# Design review: a minibinder against a low-complexity protein from Nostocales

The target was a low-complexity protein from Nostocales.

Target sequence: MDAKELLKRYAAGERDFSGMNLQEADLSGANLSGANLSRANLLAANLSDANLSGANLSYAKLRLASLIGTNLEGANVTDADIVGARFENANLKGSYLSDFGYINNALFQNTIVGDGRIIIGPEIIHG

Starting binder: SPRPMTEAEKEVLSVEAAAFFEKNGSRLPHVLVKELAKENPEIPKDDIAEVVEEQLFAYVRSQ

Predicted starting complex, target first:
Amino acid sequence: MDAKELLKRYAAGERDFSGMNLQEADLSGANLSGANLSRANLLAANLSDANLSGANLSYAKLRLASLIGTNLEGANVTDADIVGARFENANLKGSYLSDFGYINNALFQNTIVGDGRIIIGPEIIHG
Amino acid sequence: SPRPMTEAEKEVLSVEAAAFFEKNGSRLPHVLVKELAKENPEIPKDDIAEVVEEQLFAYVRSQ
Repeated sequence: MDAKELLKRYAAGERDFSGMNLQEADLSGANLSGANLSRANLLAANLSDANLSGANLSYAKLRLASLIGTNLEGANVTDADIVGARFENANLKGSYLSDFGYINNALFQNTIVGDGRIIIGPEIIHG
Repeated sequence: SPRPMTEAEKEVLSVEAAAFFEKNGSRLPHVLVKELAKENPEIPKDDIAEVVEEQLFAYVRSQ
């Protein structure tokens, strides 16, 4: 599914996009708040500056995705594959991440993490 | 259908990825994956991603 079709369906009120293949999709600046993207393939997707607040990204593949400046407040990111993902300037306040063993090799700078602290970075988190 | 990346392809893509990060910095690995996948449709995207990850972290570590 391409980004244009996804956003059209979202605007029409759809919220369940679980398991969708969205690799390399350009979703920069998109409003996807509350979307169910669990198990979605977002490999190398551009989610920069998107609103994913309250979204379900559990078990999603986010390898090498750009989440720069993304609002992930309250999002469920449990067991997502985030290797090489860019979280610079992202807001993860109140979000759910797996134990740090599953967030290996993601890149953080000026990132608000789940407990409200700010990682100044740049920082690669290793498990 | 995609097939496993060869060692020769891995070497070529690794050189290209390293050059990309030297030119553009570390913020655009998603762009690089998209470009390499377009140029190499026979190579699985997960194999391309592995090369890009390796070179991204080599670049970041070298800064």

All structures and outcomes below were predicted by computation, and none was measured.

## Step 1: S to P at position 26

Against the starting design, the first parent, S to P at position 26 gave weaker predicted binding. In this binder loop, serine had made backbone and side-chain hydrogen bonds to target R86. Proline lacks the hydroxyl and restricts the backbone, and either may have mattered, but the variant could not be placed reliably.

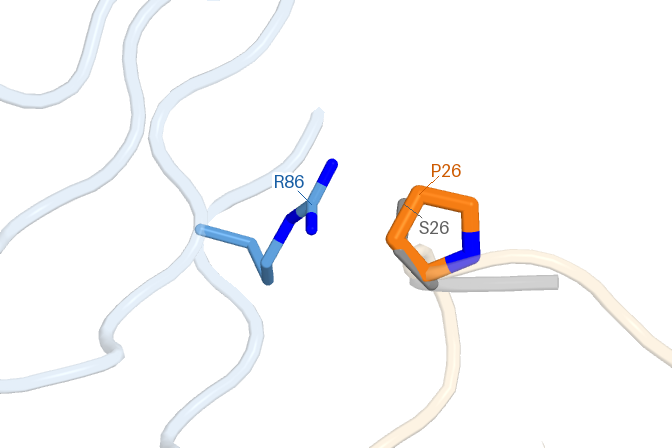
S to P at position 26 beside target R86, with the old side chain gray, the new one orange and target residues blue. These views use one predicted model apiece and draw its polar contacts as dashes; the text counts only contacts that most of the models share.

## Step 2: V to T at position 33

Introduced into the binder, V to T at position 33 severely compromised predicted affinity. Valine, in helix 2, had rested against target A44 and L64. Threonine gave no dependable pose, perhaps because its similar shape would put a hydroxyl against those nonpolar side chains.

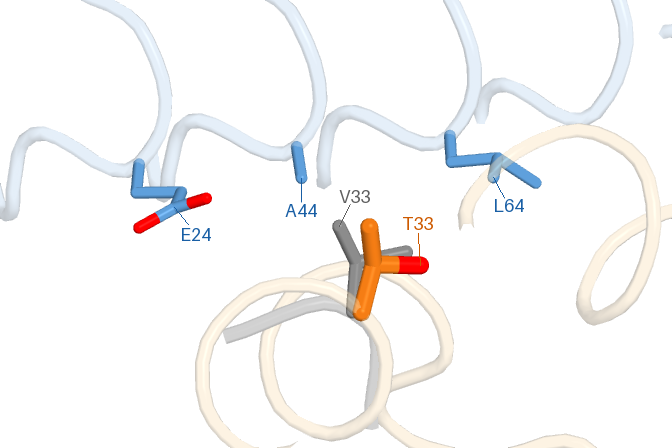
V to T at position 33, laid onto the parent's pose, with target E24, A44 and L64.

## Step 3: V to H at position 33

The thing to know about V to H at position 33 is that it strengthened the modelled interaction. Histidine kept the contacts with target A44 and L64, reached L43 and hydrogen-bonded to E24. Its longer side chain apparently covered more of the nonpolar patch while meeting its polar edge. This variant became the parent.

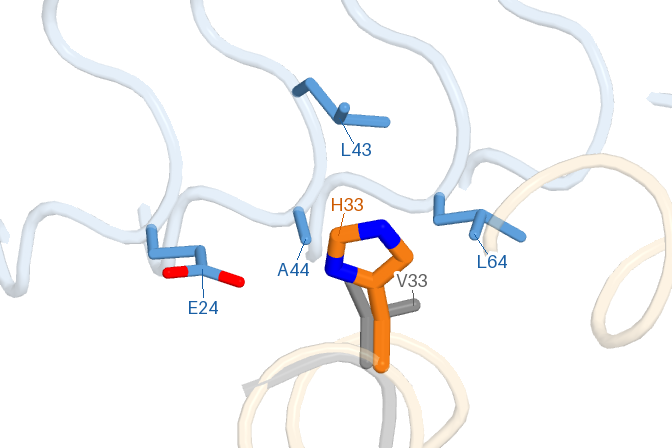
V to H at position 33, with target E24, L43, A44 and L64.

## Step 4: S to P at position 26

Set against the new parent, the variant with S to P at position 26 was inferior in predicted binding. This time the contacts could be read: proline lay against target R86 and kept the backbone hydrogen bond, but serine's side-chain bond was gone. That loss, or a stiffer loop, may have outweighed the new packing.

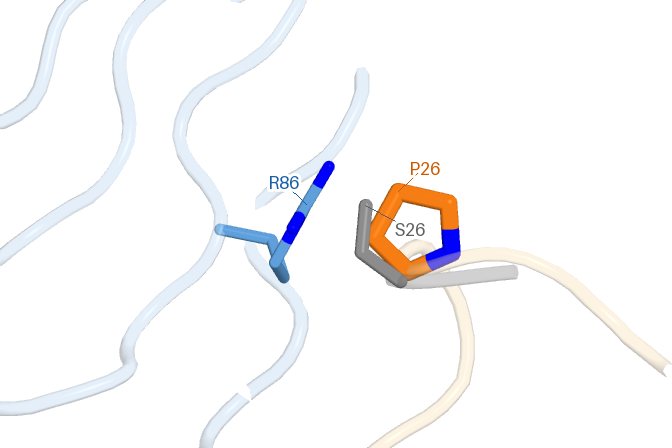
S to P at position 26, with target R86.

## Step 5: P to S at position 29

Compared with the parent, P to S at position 29 was predicted to bind far more weakly. Proline, in helix 2, had leaned on target R86, and the serine variant had no reliable pose. The ring probably supplied both a packing surface and local rigidity.

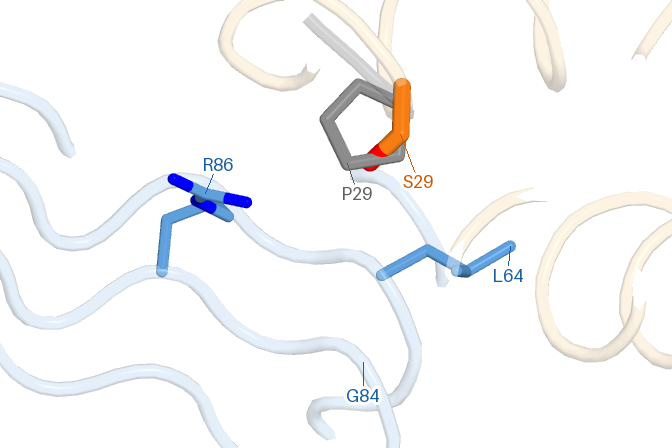
P to S at position 29, laid onto the parent's pose, with target L64, G84 and R86.

## Step 6: H to M at position 33

With H to M at position 33, computed affinity was conserved. Methionine touched target A44 and L64 but gave up the L43 contact and the E24 hydrogen bond, while binder F57 gained contact with target L107. The hydrogen bond therefore seemed dispensable, and reach may explain why both residues did better than the short, branched ones. The parent kept histidine.

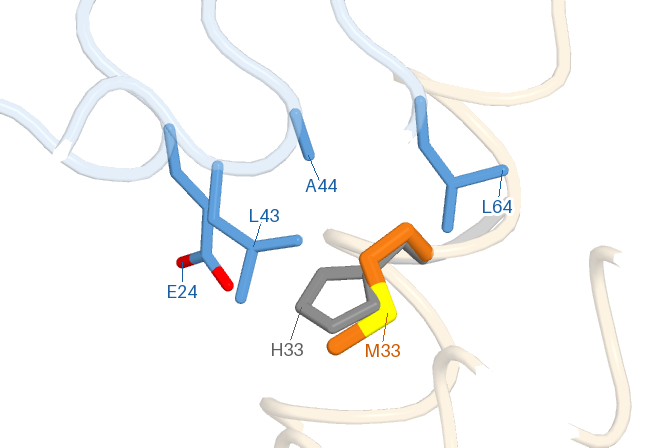
H to M at position 33, with target E24, L43, A44 and L64.

## Step 7: E to L at position 50

E to L at position 50 left the predicted interaction essentially alone. Both side chains only grazed target R63 from helix 3. Binder D46 lost a salt bridge to target R63, and binder V60 lost contact with target L107, at no evident cost. The mutation was not carried forward.

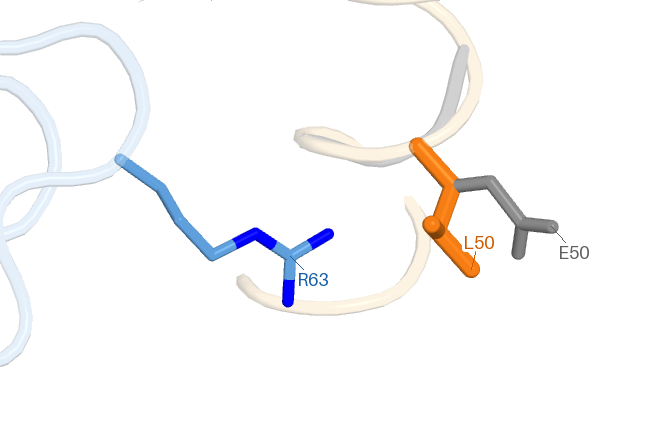
E to L at position 50 near target R63, with the parent laid onto the new pose.

## Step 8: E to D at position 53

The variant with E to D at position 53 proved far inferior to the parent in modelled binding. From helix 3, glutamate had formed a salt bridge with target R63 and packed against L64 and V83. Aspartate keeps the charge but is a methylene shorter, so lost reach was the likely cause, though the pose was too uncertain to confirm it.

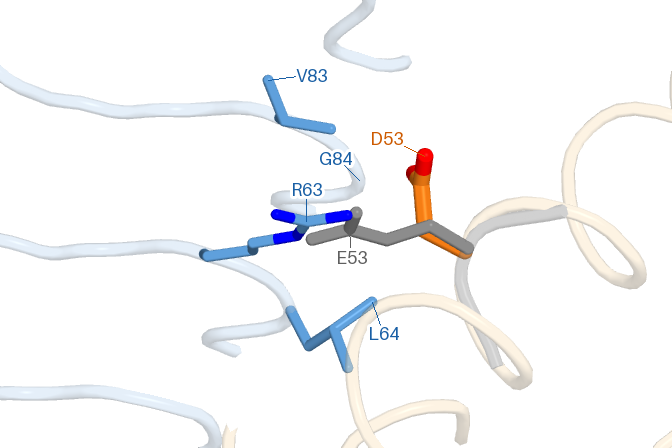
E to D at position 53, with target R63, L64, V83 and G84.

## Step 9: V to E at position 60

Relative to the parent, V to E at position 60 gave stronger predicted binding. Valine, near the end of helix 3, had contacted target L107 and I124. Glutamate kept I124 and added a salt bridge to target R86, plausibly the main gain.

Elsewhere, binder P29 gained packing and binder H30 a backbone hydrogen bond, both with target L64, and binder R27 no longer sat close to the like charge of target R86. This variant became the parent.

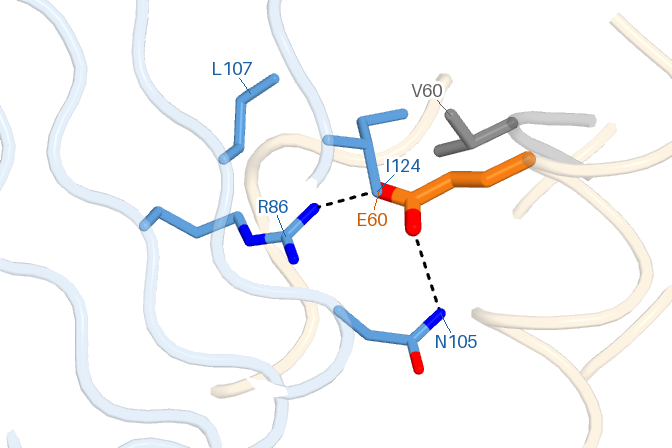
V to E at position 60, with target R86, N105, L107 and I124.

## Step 10: S to W at position 26

Placed in the binder loop, S to W at position 26 sharply reduced expected affinity. Tryptophan retained the backbone hydrogen bond to target R86 and reached L107. However, binder R27, P29 and H30 lost their packing against target E88, L64 and N46, respectively. Accommodating the bulky ring seems to have unseated its neighbors.

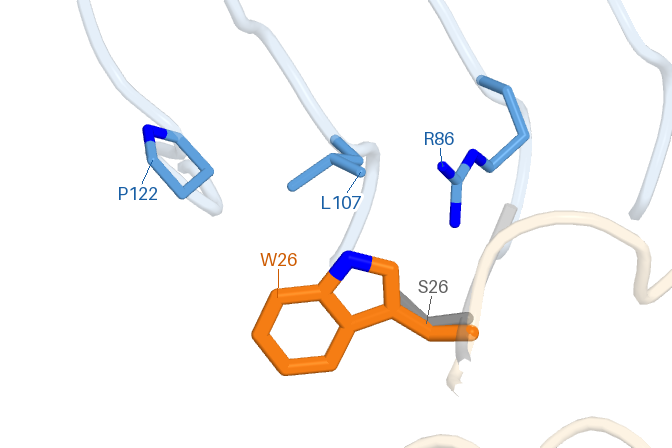
S to W at position 26, with target R86, L107 and P122.

## Step 11: E to P at position 50

E to P at position 50 greatly weakened the modelled interaction. The glancing contact with target R63 disappeared, as did binder D46's salt bridge to it. Leucine had shed that same bridge harmlessly, so the likelier cause was distortion of helix 3 by proline, which cannot donate a backbone hydrogen bond.

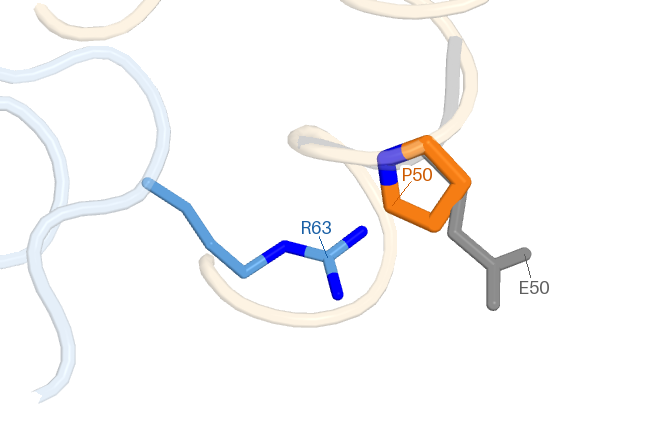
E to P at position 50, with target R63.

## Step 12: H to Q at position 30

Set beside the parent, the variant with H to Q at position 30 showed far inferior predicted binding. Histidine, in helix 2, had packed against target A44, N46 and S66, with a backbone hydrogen bond to L64. Glutamine held only A44 and S66, and binder R27 and P29 lost their packing against target E88 and L64. The flat ring may have seated this region in a way a flexible amide could not.

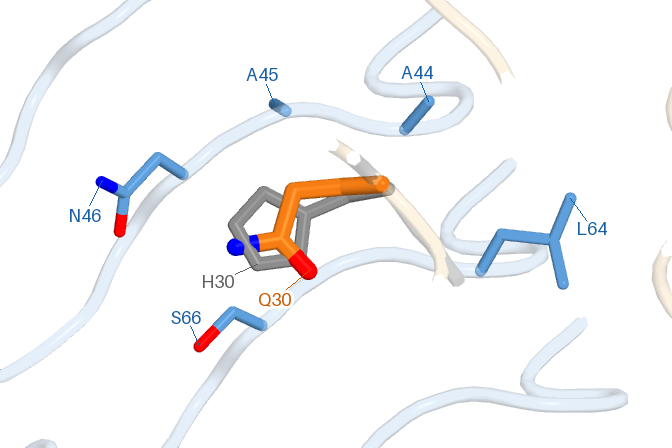
H to Q at position 30, with target A44, A45, N46, L64 and S66.

## Step 13: E to R at position 60

Versus the parent, E to R at position 60 gave far weaker computed binding. Glutamate had paired with target R86 and touched I124, whereas the arginine variant had no trustworthy pose. Reversing the charge presumably turned attraction to R86 into repulsion.

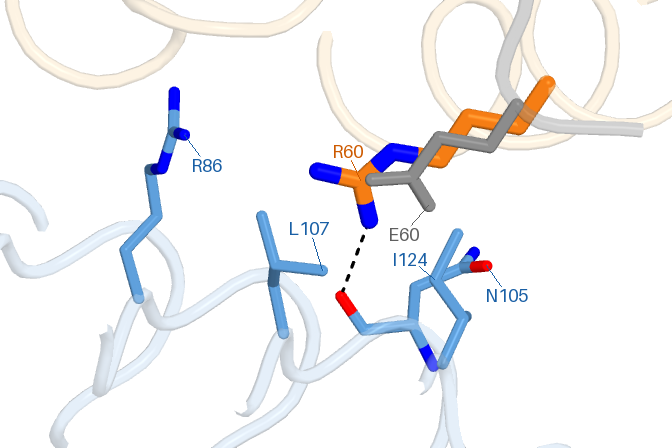
E to R at position 60, with target R86, N105, L107 and I124.

## Step 14: E to K at position 39

Introduced into helix 2, E to K at position 39 improved predicted affinity. Neither residue made a lasting contact with the target, so the contacts did not explain the gain. This variant became the parent.

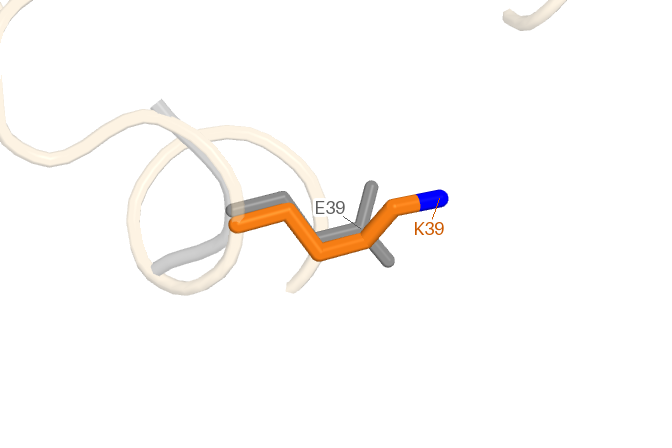
E to K at position 39, with no target residue near enough to be drawn.

## Step 15: E to R at position 53

E to R at position 53 weakened the predicted interaction. Arginine still touched target V83 but lost L64, and the salt bridge to target R63 gave way to neighboring positive charges. Together with the aspartate result, this suggested that the site needed both length and negative charge.

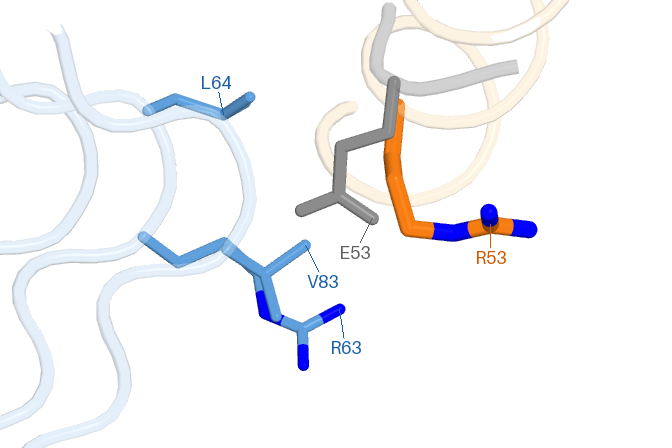
E to R at position 53, with target R63, L64 and V83.

## Step 16: V to T at position 52

The variant with V to T at position 52 was far inferior to the parent in computed binding. Both residues met target L64 from helix 3, but threonine brought a hydroxyl to a nonpolar contact, a probable penalty. Binder A49 and L56 also lost their packing against target L43 and R86. A hydrogen bond from binder S26 to target R86 and contact between binder F57 and target G84 appeared but did not compensate.

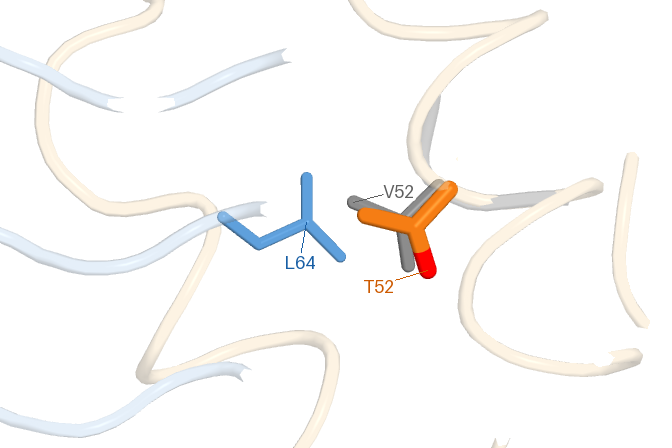
V to T at position 52, with target L64.

## Step 17: E to A at position 60

Against the parent, E to A at position 60 was predicted to bind far more weakly. Alanine lost the salt bridge to target R86 and scarcely reached I124. Binder S26 gained a hydrogen bond to target R86, but binder R27 lost its salt bridge to target E88, and binder P29 and H33 lost packing against target L64 and E24. As with valine and arginine, the result pointed to the value of an acid here.

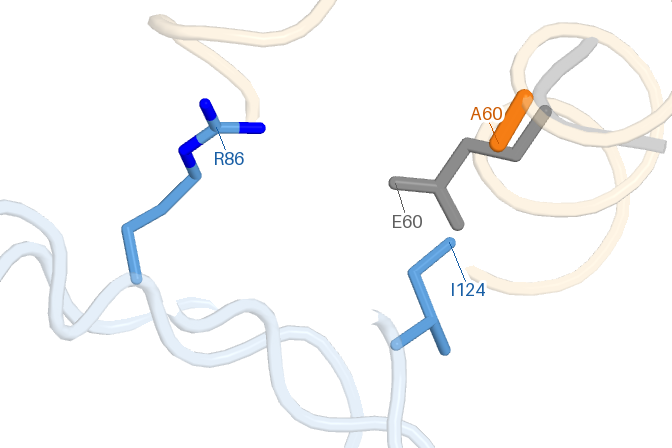
E to A at position 60, with target R86 and I124.

## Step 18: R to K at position 61

With R to K at position 61, expected affinity was conserved. Arginine, at the end of helix 3, had only brushed target H126, and lysine made no persistent contact, so there was apparently little to lose. The parent kept arginine.

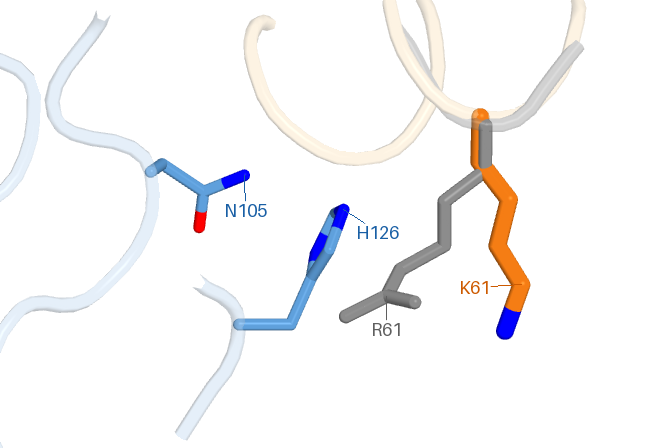
R to K at position 61, with target N105 and H126.

## The resulting design and what the target wants

The best design came from step 14 and carried V to H at position 33, E to K at position 39 and V to E at position 60. Its predicted binding was far stronger than the starting design's, and its interface was modelled with confidence.

Final binder: SPRPMTEAEKEVLSVEAAAFFEKNGSRLPHVLHKELAKKNPEIPKDDIAEVVEEQLFAYERSQ

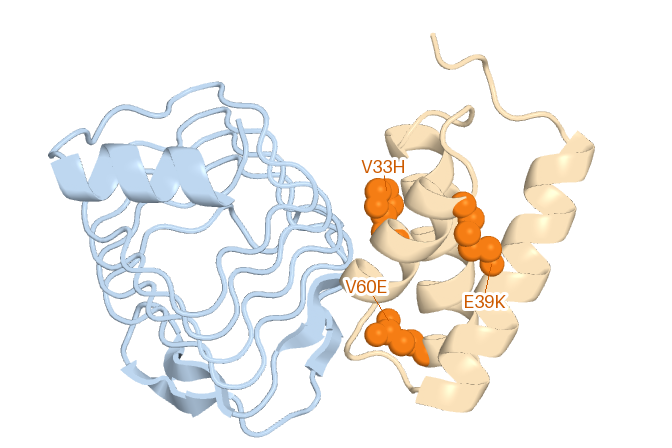
The final complex, with the target pale blue, the binder pale orange and side chains that differ from the start as orange spheres.

The predictions favored a binder that covered target L43, A44 and L64 and paired with the surrounding charges. Around that patch they preferred histidine at binder position 30, a longer side chain such as histidine or methionine at 33, and nonpolar valine at 52. They favored glutamates at 53 and 60, facing target R63 and R86, with a small serine at 26 and a rigid proline at 29 also engaging R86. Lysine at 39 helped for reasons that remained unclear. Binder R27, K45 and D46 formed salt bridges to target E88, E24 and K61, and binder F57 lay against target V83 and N105, but these positions were never varied.

The predictions disfavored threonine at 33 or 52, shortening or reversing the charge of the glutamates at 53 and 60, proline or tryptophan at 26, and giving up the rings at 29 and 30. Peripheral positions 50 and 61 tolerated leucine and lysine, respectively, but proline at 50 was strongly disfavored, probably because even a position that hardly meets the target has to preserve the helix.